Reshaping a minibinder against a truncated hemoglobin

The starting design is a 69-residue minibinder that rests two helices and its N-terminal loop against a group 1 truncated hemoglobin from Gammaproteobacteria.

Target sequence: MKRLLMGLMIALLVGCAQQPPKDDSLYQDLGQRAGIQRIVEGMLMNVAQDERIVERFKRVNIVLLRDRLVEKLCVEAGGPCEYKGDSMAESHKGQNLTRSDFNALVENLIKSMDAEKIPVPVQNRLIARLAPMRGEVIEK

Starting design: MLFEADWIDDPAAREAYRAWQELLHRRRAARAATGEDGLSPADRRRYRRAKRGFRRYLRGEPVLPLDEQ

Computed backbone of the complex, before any changes:
């Protein structure tokens, strides 16, 4: 039993080292980290102009939020990044975001991607990657 | 109506954000009331400087006091 478990562990480690490369095509299509940074900066400028949602962020450190968003989008796009923040649910606790608030955030992200000339099919791939987070942030 | 900005830890950036938000709100109120921009040429220049100052802050770039930009 001990020898079978040790052999299995060694085989798993070897198998992991031979895994195919992570699909980072979305990360590349967004313009890598620098492109994602421009997208997030533009998104936050849009949020700051959006009377529907800006008050939800009045107590949020916007530089920290920028960094967490860049990390999150980079990870979701398959990029070589690490998300260093709390879970989406914990990060939005007490903000009372509604379904319509989340939709406004996505609209402001789309406006930024449009300004950065990101093709609509690429934008849709990113939005699809973000859809599962909706339940983590709404009405916390 | 002024948005709070105490979460901005750089005084020059906080000034820029507050000025930009005030001028943005003024422009929107004028457009709702008359359809016009409602900002003088001087206010439009200050609007652009203030917006740029806040954008520089988001980029991690140095921000000068608004009237020294």
């Amino acid at each position: 039993m001990k020898r079978l478990l040790m052999g299995l562990m060694i085989a798993l480690l070897v198998g992991c080292a031979q895994q195919p490369p992570k699909d980072d095509s979305l990360y590349q299509d967004l313009g890598q980290r620098a492109g994602i940074q421009r997208i997030v900066e533009g998104m936050l400028m849009n949020v700051a102009q959006d009377e529907r949602i800006v008050e939800r962020f009045k107590r949020v450190n916007i530089v920290l939020l920028r960094d967490r968003l860049v990390e999150k989008l980079c990870v979701e796009a398959g990029g070589p990044c690490e998300y260093k923040g709390d879970s989406m649910a914990e990060s939005h606790k007490g903000q009372n975001l509604t379904r319509s608030d989340f939709n406004a955030l996505v609209e402001n992200l789309i406006k930024s991607m449009d300004a950065e000339k990101i093709p609509v099919p690429v934008q849709n791939r990113l939005i699809a990657r973000l859809a599962p987070m909706r339940g983590e942030v709404i009405e916390k | 109506m002024l948005f709070e900005a105490d979460w901005i830890d750089d005084p020059a950036a906080r000034e820029a954000y507050r000025a930009w938000q005030e001028l943005l709100h003024r422009r929107r109120a004028a457009r709702a009331a008359t359809g016009e921009d409602g900002l003088s040429p001087a206010d439009r220049r200050r609007y652009r400087r203030a917006k740029r100052g806040f954008r520089r802050y988001l980029r991690g770039e140095p921000v000068l006091p608004l009237d020294e930009q």

The binder's first helix lies along target Ala48, Gln49 and Glu51, its second covers target Met45 and Ile62, and its loop reaches the target loop around Lys58. Every verdict on binding comes from a predicted score for the interface, and the structures are likewise computed, not measured. All substitutions are in the binder, as is any residue not identified as the target's.

Round one makes p.Tyr17Phe and p.Arg59Leu, and the result is inferior to the start by the score. In the first helix, position 17 loses its faint contact with the target. In the second, Leu59 still meets target Glu41 but offers no positive charge to complement it, which may contribute.

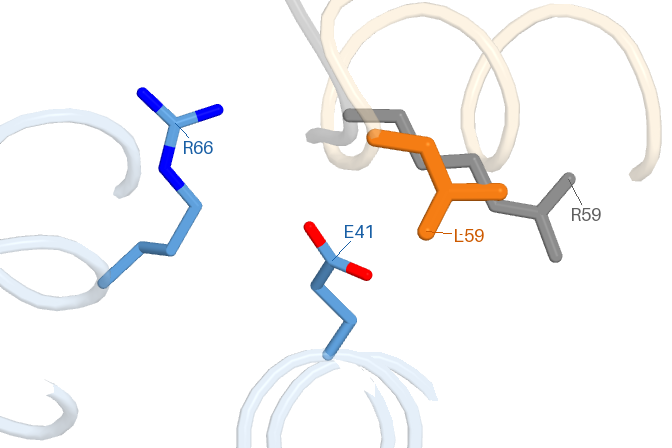
The substitution p.Arg59Leu beside target Glu41 and Arg66, with the old side chain gray, the new one orange and target residues blue. Throughout, dashed lines are the polar contacts of just the one model drawn; a bond that most other predictions lack is treated as absent in the text.

Round two pairs p.Trp7Tyr with p.Arg55Ile and proves far inferior. Trp7 lies along target residues 58 to 60 in the starting design, and Arg55 against target Met45. The variant cannot be placed reliably, so its contacts offer no explanation.

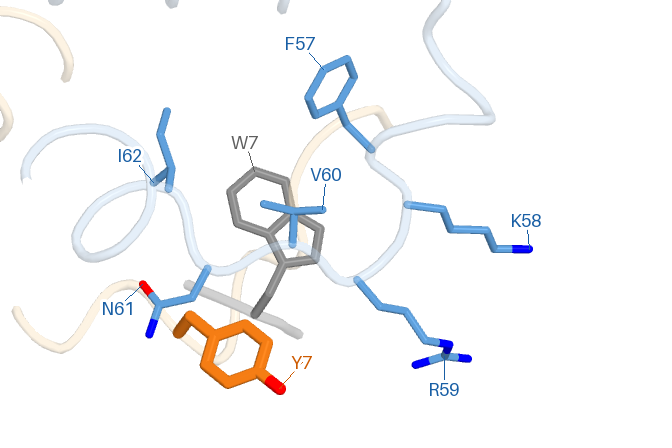
The site of p.Trp7Tyr, with target Phe57 through Ile62.

In round three, p.Leu2Pro and p.Trp7His give a design superior by the score. The smaller His7 trades tryptophan's broad contact and hydrogen bond for contact with target Asn61, while Pro2 only grazes the surface. Phe3 gains target Val47, Ile62 and Leu65, suggesting that the loop now seats this ring among hydrophobic side chains. Both substitutions carry forward in the best design so far.

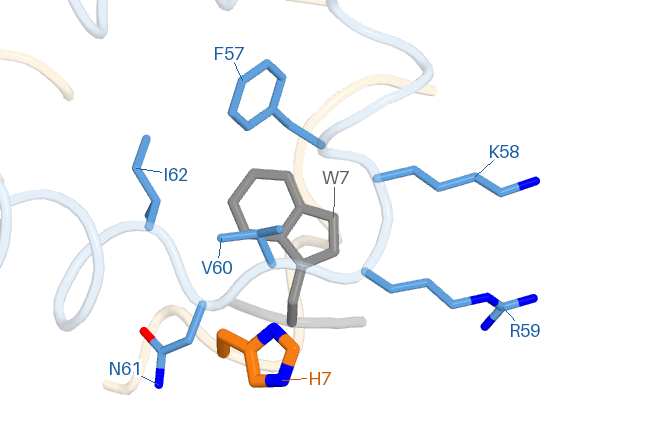
A view of p.Trp7His alongside target Phe57 through Ile62.

Round four tries p.Phe3Ala and p.Trp20Asp, a far inferior combination with no dependable pose. It removes both the newly seated loop ring and the first-helix ring covering target Met45, Ala48 and Gln49. A methyl group and a carboxylate are probably poor replacements for so much nonpolar surface.

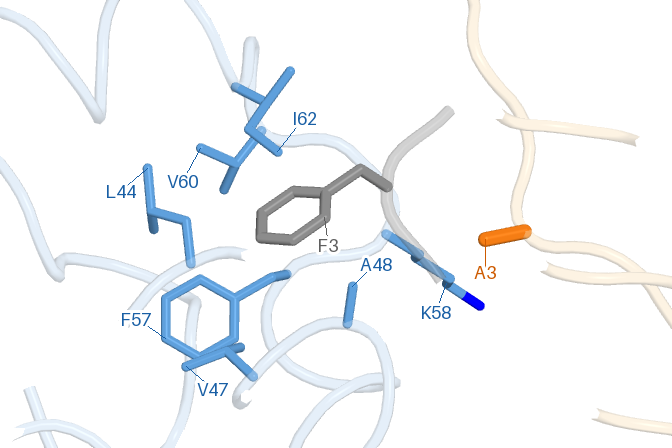
The p.Phe3Ala variant laid onto the earlier pose, near target Val47, Ala48, Phe57 and Ile62.

With p.Phe3Gln and p.Leu58Asp, round five is far inferior by the score. Leu58, in the second helix, normally touches target Glu41, Met45 and Ile62. No trustworthy pose emerges, but two hydrophobic contacts turn polar, and aspartate could repel the target glutamate.

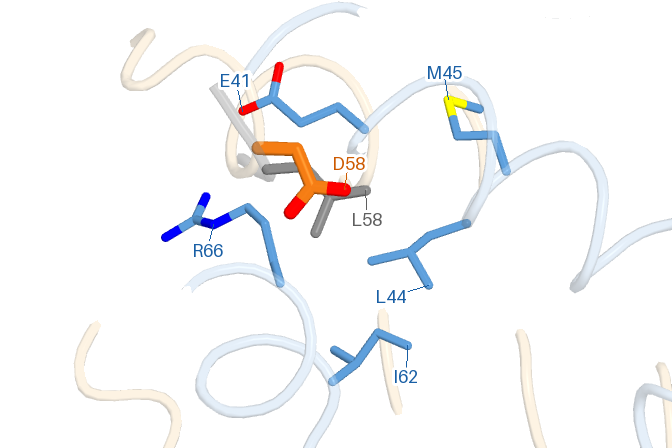
The site of p.Leu58Asp, with target Glu41, Met45 and Ile62.

Round six introduces p.Glu4Trp and p.Trp20Phe, and the variant is inferior. Trp4 takes over target Val47, Ala48 and Phe57 from Phe3, so its gain looks more like an exchange. Meanwhile the smaller Phe20 keeps target Met45 and Gln49 but no longer reaches Ala48.

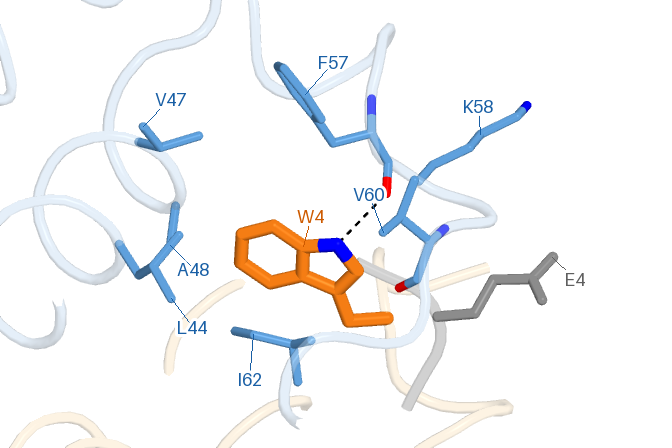
A view of p.Glu4Trp near target Val47, Ala48, Phe57 and Lys58.

The substitutions of round seven, p.Glu4Gln and p.Leu58Phe, leave the design far inferior. Phe58 spreads onto target Leu44 and Arg66, but position 4 loses its backbone hydrogen bond with target Lys58, and Arg59 its salt bridge with target Glu41. The extra packing apparently fails to offset these losses.

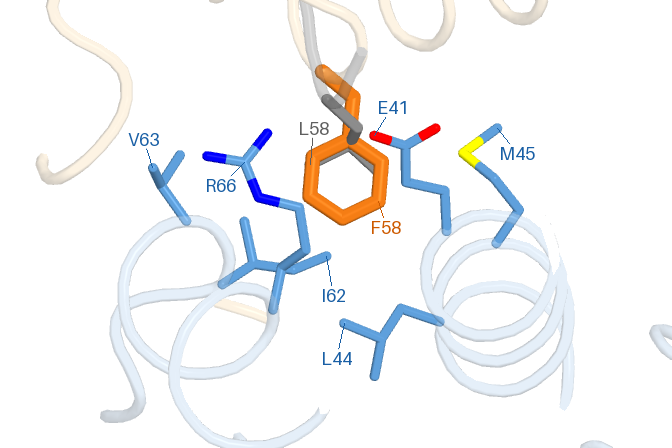
The site of p.Leu58Phe, with target Glu41, Leu44, Met45 and Arg66.

Round eight combines p.Met1Arg, p.Pro2Leu, p.Glu4Asp and p.His7Trp, and is inferior by the score. The restored Trp7 touches more of the target loop than histidine does, Arg1 adds a backbone hydrogen bond to target Glu55, and Asp4 keeps the one to target Lys58. Phe3 loses target Leu65, though the contacts do not clearly explain the decline.

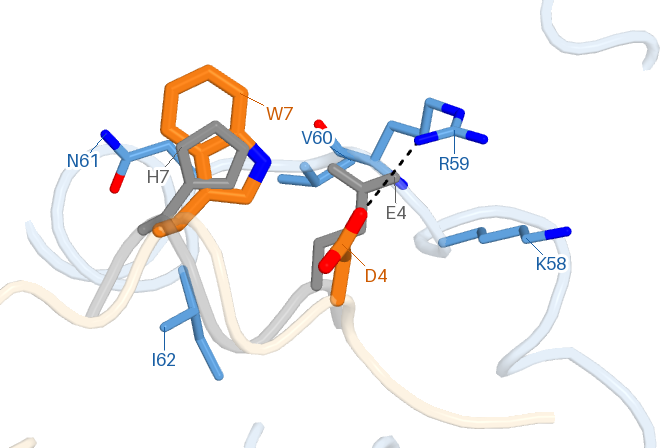
Both p.His7Trp and p.Glu4Asp, beside target Lys58 through Ile62.

Round nine brings p.Pro2Asp, p.Trp20Thr, p.Arg28Leu and p.Leu58Tyr, which together are far inferior. The pose is uncertain. Leu28 cannot reproduce arginine's salt bridge with target Glu51, and Thr20 has little surface to lay over target Met45, but the blame cannot be divided among the four.

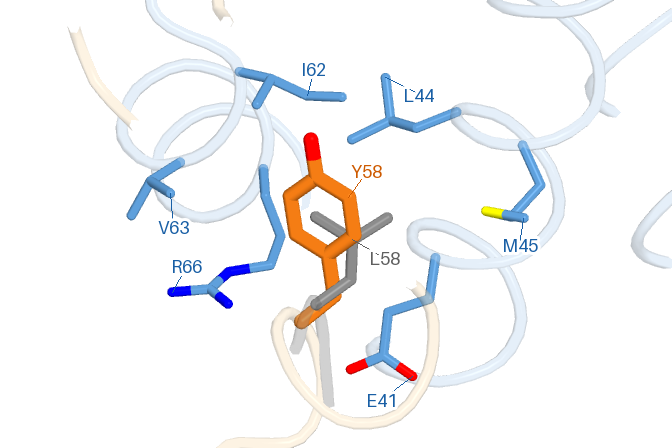
The p.Leu58Tyr variant laid onto the earlier pose, near target Glu41, Met45, Ile62 and Arg66.

In round ten, p.His7Ser and p.Leu58Asn produce a far inferior variant that has no reliable placement. Serine shortens the side chain that meets target Asn61. Asparagine is close to leucine in size but polar, which plausibly suits target Met45 and Ile62 poorly.

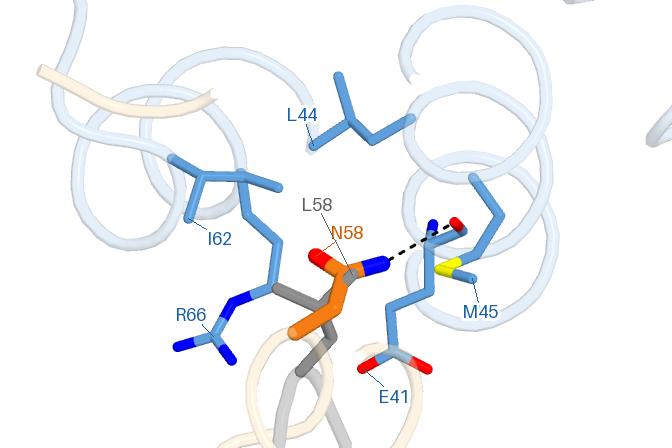
A view of p.Leu58Asn among target Leu44, Met45 and Ile62.

Round eleven makes p.Lys51Ser and p.Gly60Gln; by the score, it is far inferior. Ser51 hardly reaches target Met45, where lysine's long chain had rested. Gln60 gains contact with target Arg66, but replacing a glycine just past the second helix may strain the backbone.

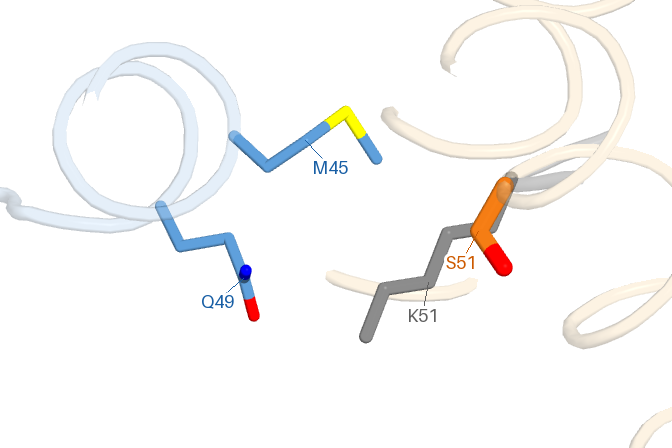
The site of p.Lys51Ser, with target Met45 and Gln49.

Round twelve joins p.Glu4Trp to p.Arg55Ile and comes out far inferior. Ile55 preserves the contact with target Met45, while Trp4 again displaces Phe3 from target Val47, Ala48 and Phe57. Each substitution has now appeared in two inferior variants, although neither has been tested alone.

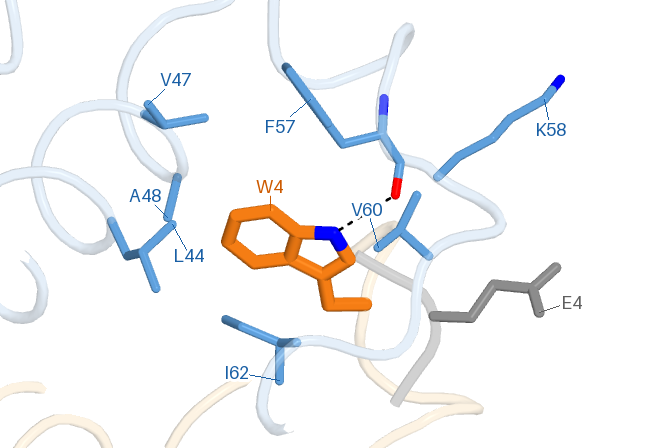
The substitution p.Glu4Trp beside target Val47, Ala48, Phe57 and Ile62.

Round thirteen combines p.Ala5Phe, p.Arg18Gln, p.Gln21Phe and p.Ala30Ser, and is superior by the score. Where Ala5 made no lasting contact, Phe5 lies against target Ala48, Val54, Phe57 and Ile62, and Phe3 moves to target Val54, Glu55 and Lys58. In the first helix, Phe21 exchanges a hydrogen bond to the backbone of target Ala48 for packing against target Glu51 and Val54. Positions 18 and 30 stay off the interface, so the new rings are the likeliest contributors, though neither is isolated. All four substitutions enter the best design so far.

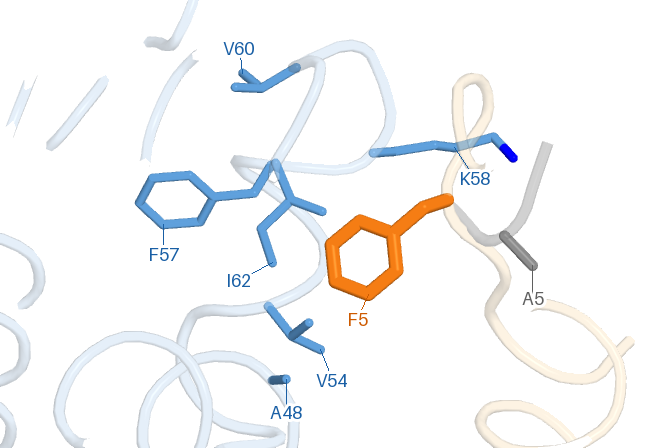
A view of p.Ala5Phe near target Ala48, Val54, Phe57 and Ile62, with the old binder laid onto the new pose.

With p.Asp6Tyr and p.Arg59Gln, round fourteen is inferior to that design. Tyr6 turns toward target Ala48, Phe57 and Ile62, and Phe3 loses its recent contacts. Salt bridges to target Lys58 and Glu41 both disappear, a cost that another ring seemingly does not repay.

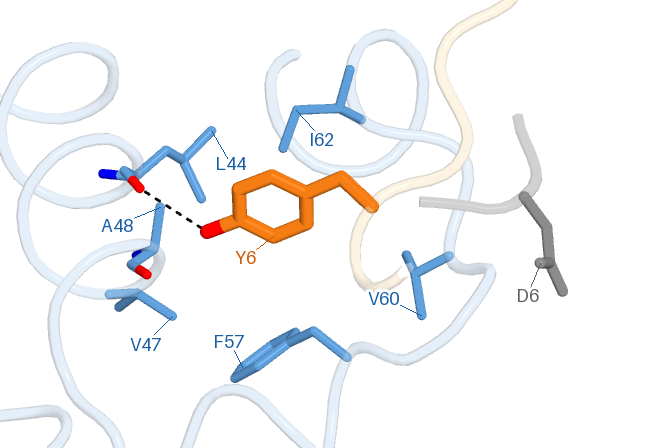
The site of p.Asp6Tyr near target Leu44, Ala48, Phe57 and Ile62, with the old binder laid onto the new pose.

Round fifteen tests p.Trp20Arg and p.Tyr57Leu, and the outcome is far inferior. Leu57 still meets target Val63, but Arg20 leaves target Met45 and Gln49 for Ala48, and the binder shifts. Tryptophan's flat ring may help hold the first helix in place.

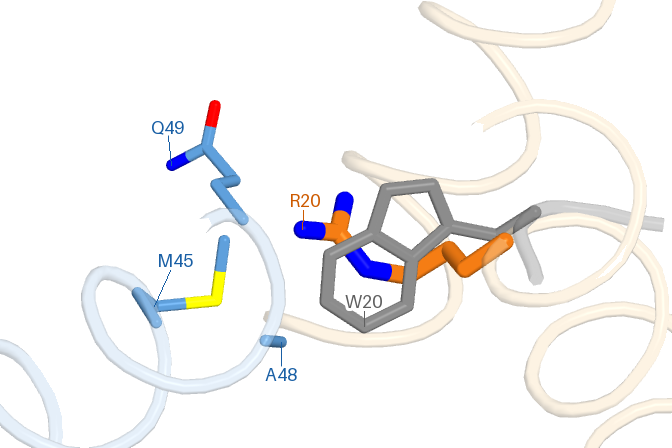
A view of p.Trp20Arg near target Met45, Ala48 and Gln49, with the old binder laid onto the new pose.

In round sixteen, p.Glu4Asp, p.Phe5Gly, p.Asp6Leu and p.Phe54Leu make the design far inferior by the score. All three loop positions disengage, Leu54 retains target Met45 but loses Ala48, and the pose moves. Losing both the Phe5 ring and the polar links to target Lys58 probably loosens the loop.

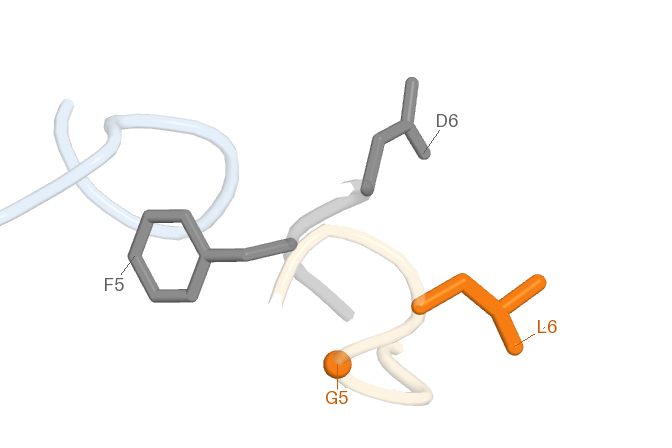
Both p.Phe5Gly and p.Asp6Leu, with the old binder laid onto the new pose and no target residue near enough to draw.

The best design overall comes from round thirteen and is far superior to the start in predicted binding, with a confidently modelled interface. It carries p.Leu2Pro, p.Ala5Phe, p.Trp7His, p.Arg18Gln, p.Gln21Phe and p.Ala30Ser.

Final design: MPFEFDHIDDPAAREAYQAWFELLHRRRASRAATGEDGLSPADRRRYRRAKRGFRRYLRGEPVLPLDEQ

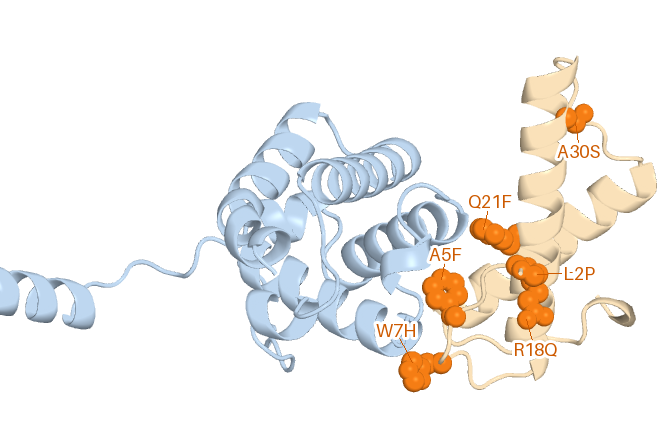
The final complex, with the target pale blue, the binder pale orange and side chains that differ from the start as orange spheres.

Against this target, the predictions favor nonpolar cover over two neighboring patches. Aromatic rings at binder positions 3, 5 and 21 gather around target Val54, with Phe5 also reaching target Ala48, Phe57 and Ile62. Trp20, Phe54 and Leu58 surround target Met45, joined by the long chains of Lys51 and Arg55. At the edges, the favored design pairs opposite charges: Asp6 with target Lys58, Arg28 with target Glu51, and Arg59 with target Glu41. It also has histidine at position 7, beside the target loop, and keeps Gly60.

The predictions disfavor making the hydrophobic positions small or polar, giving up salt bridges, and adding rings at positions 4 or 6 that compete for an occupied patch. Every variant that replaces Trp20 or Leu58 is inferior, even with phenylalanine. Those substitutions always come with others, so keeping both residues is a prudent inference rather than a proven requirement.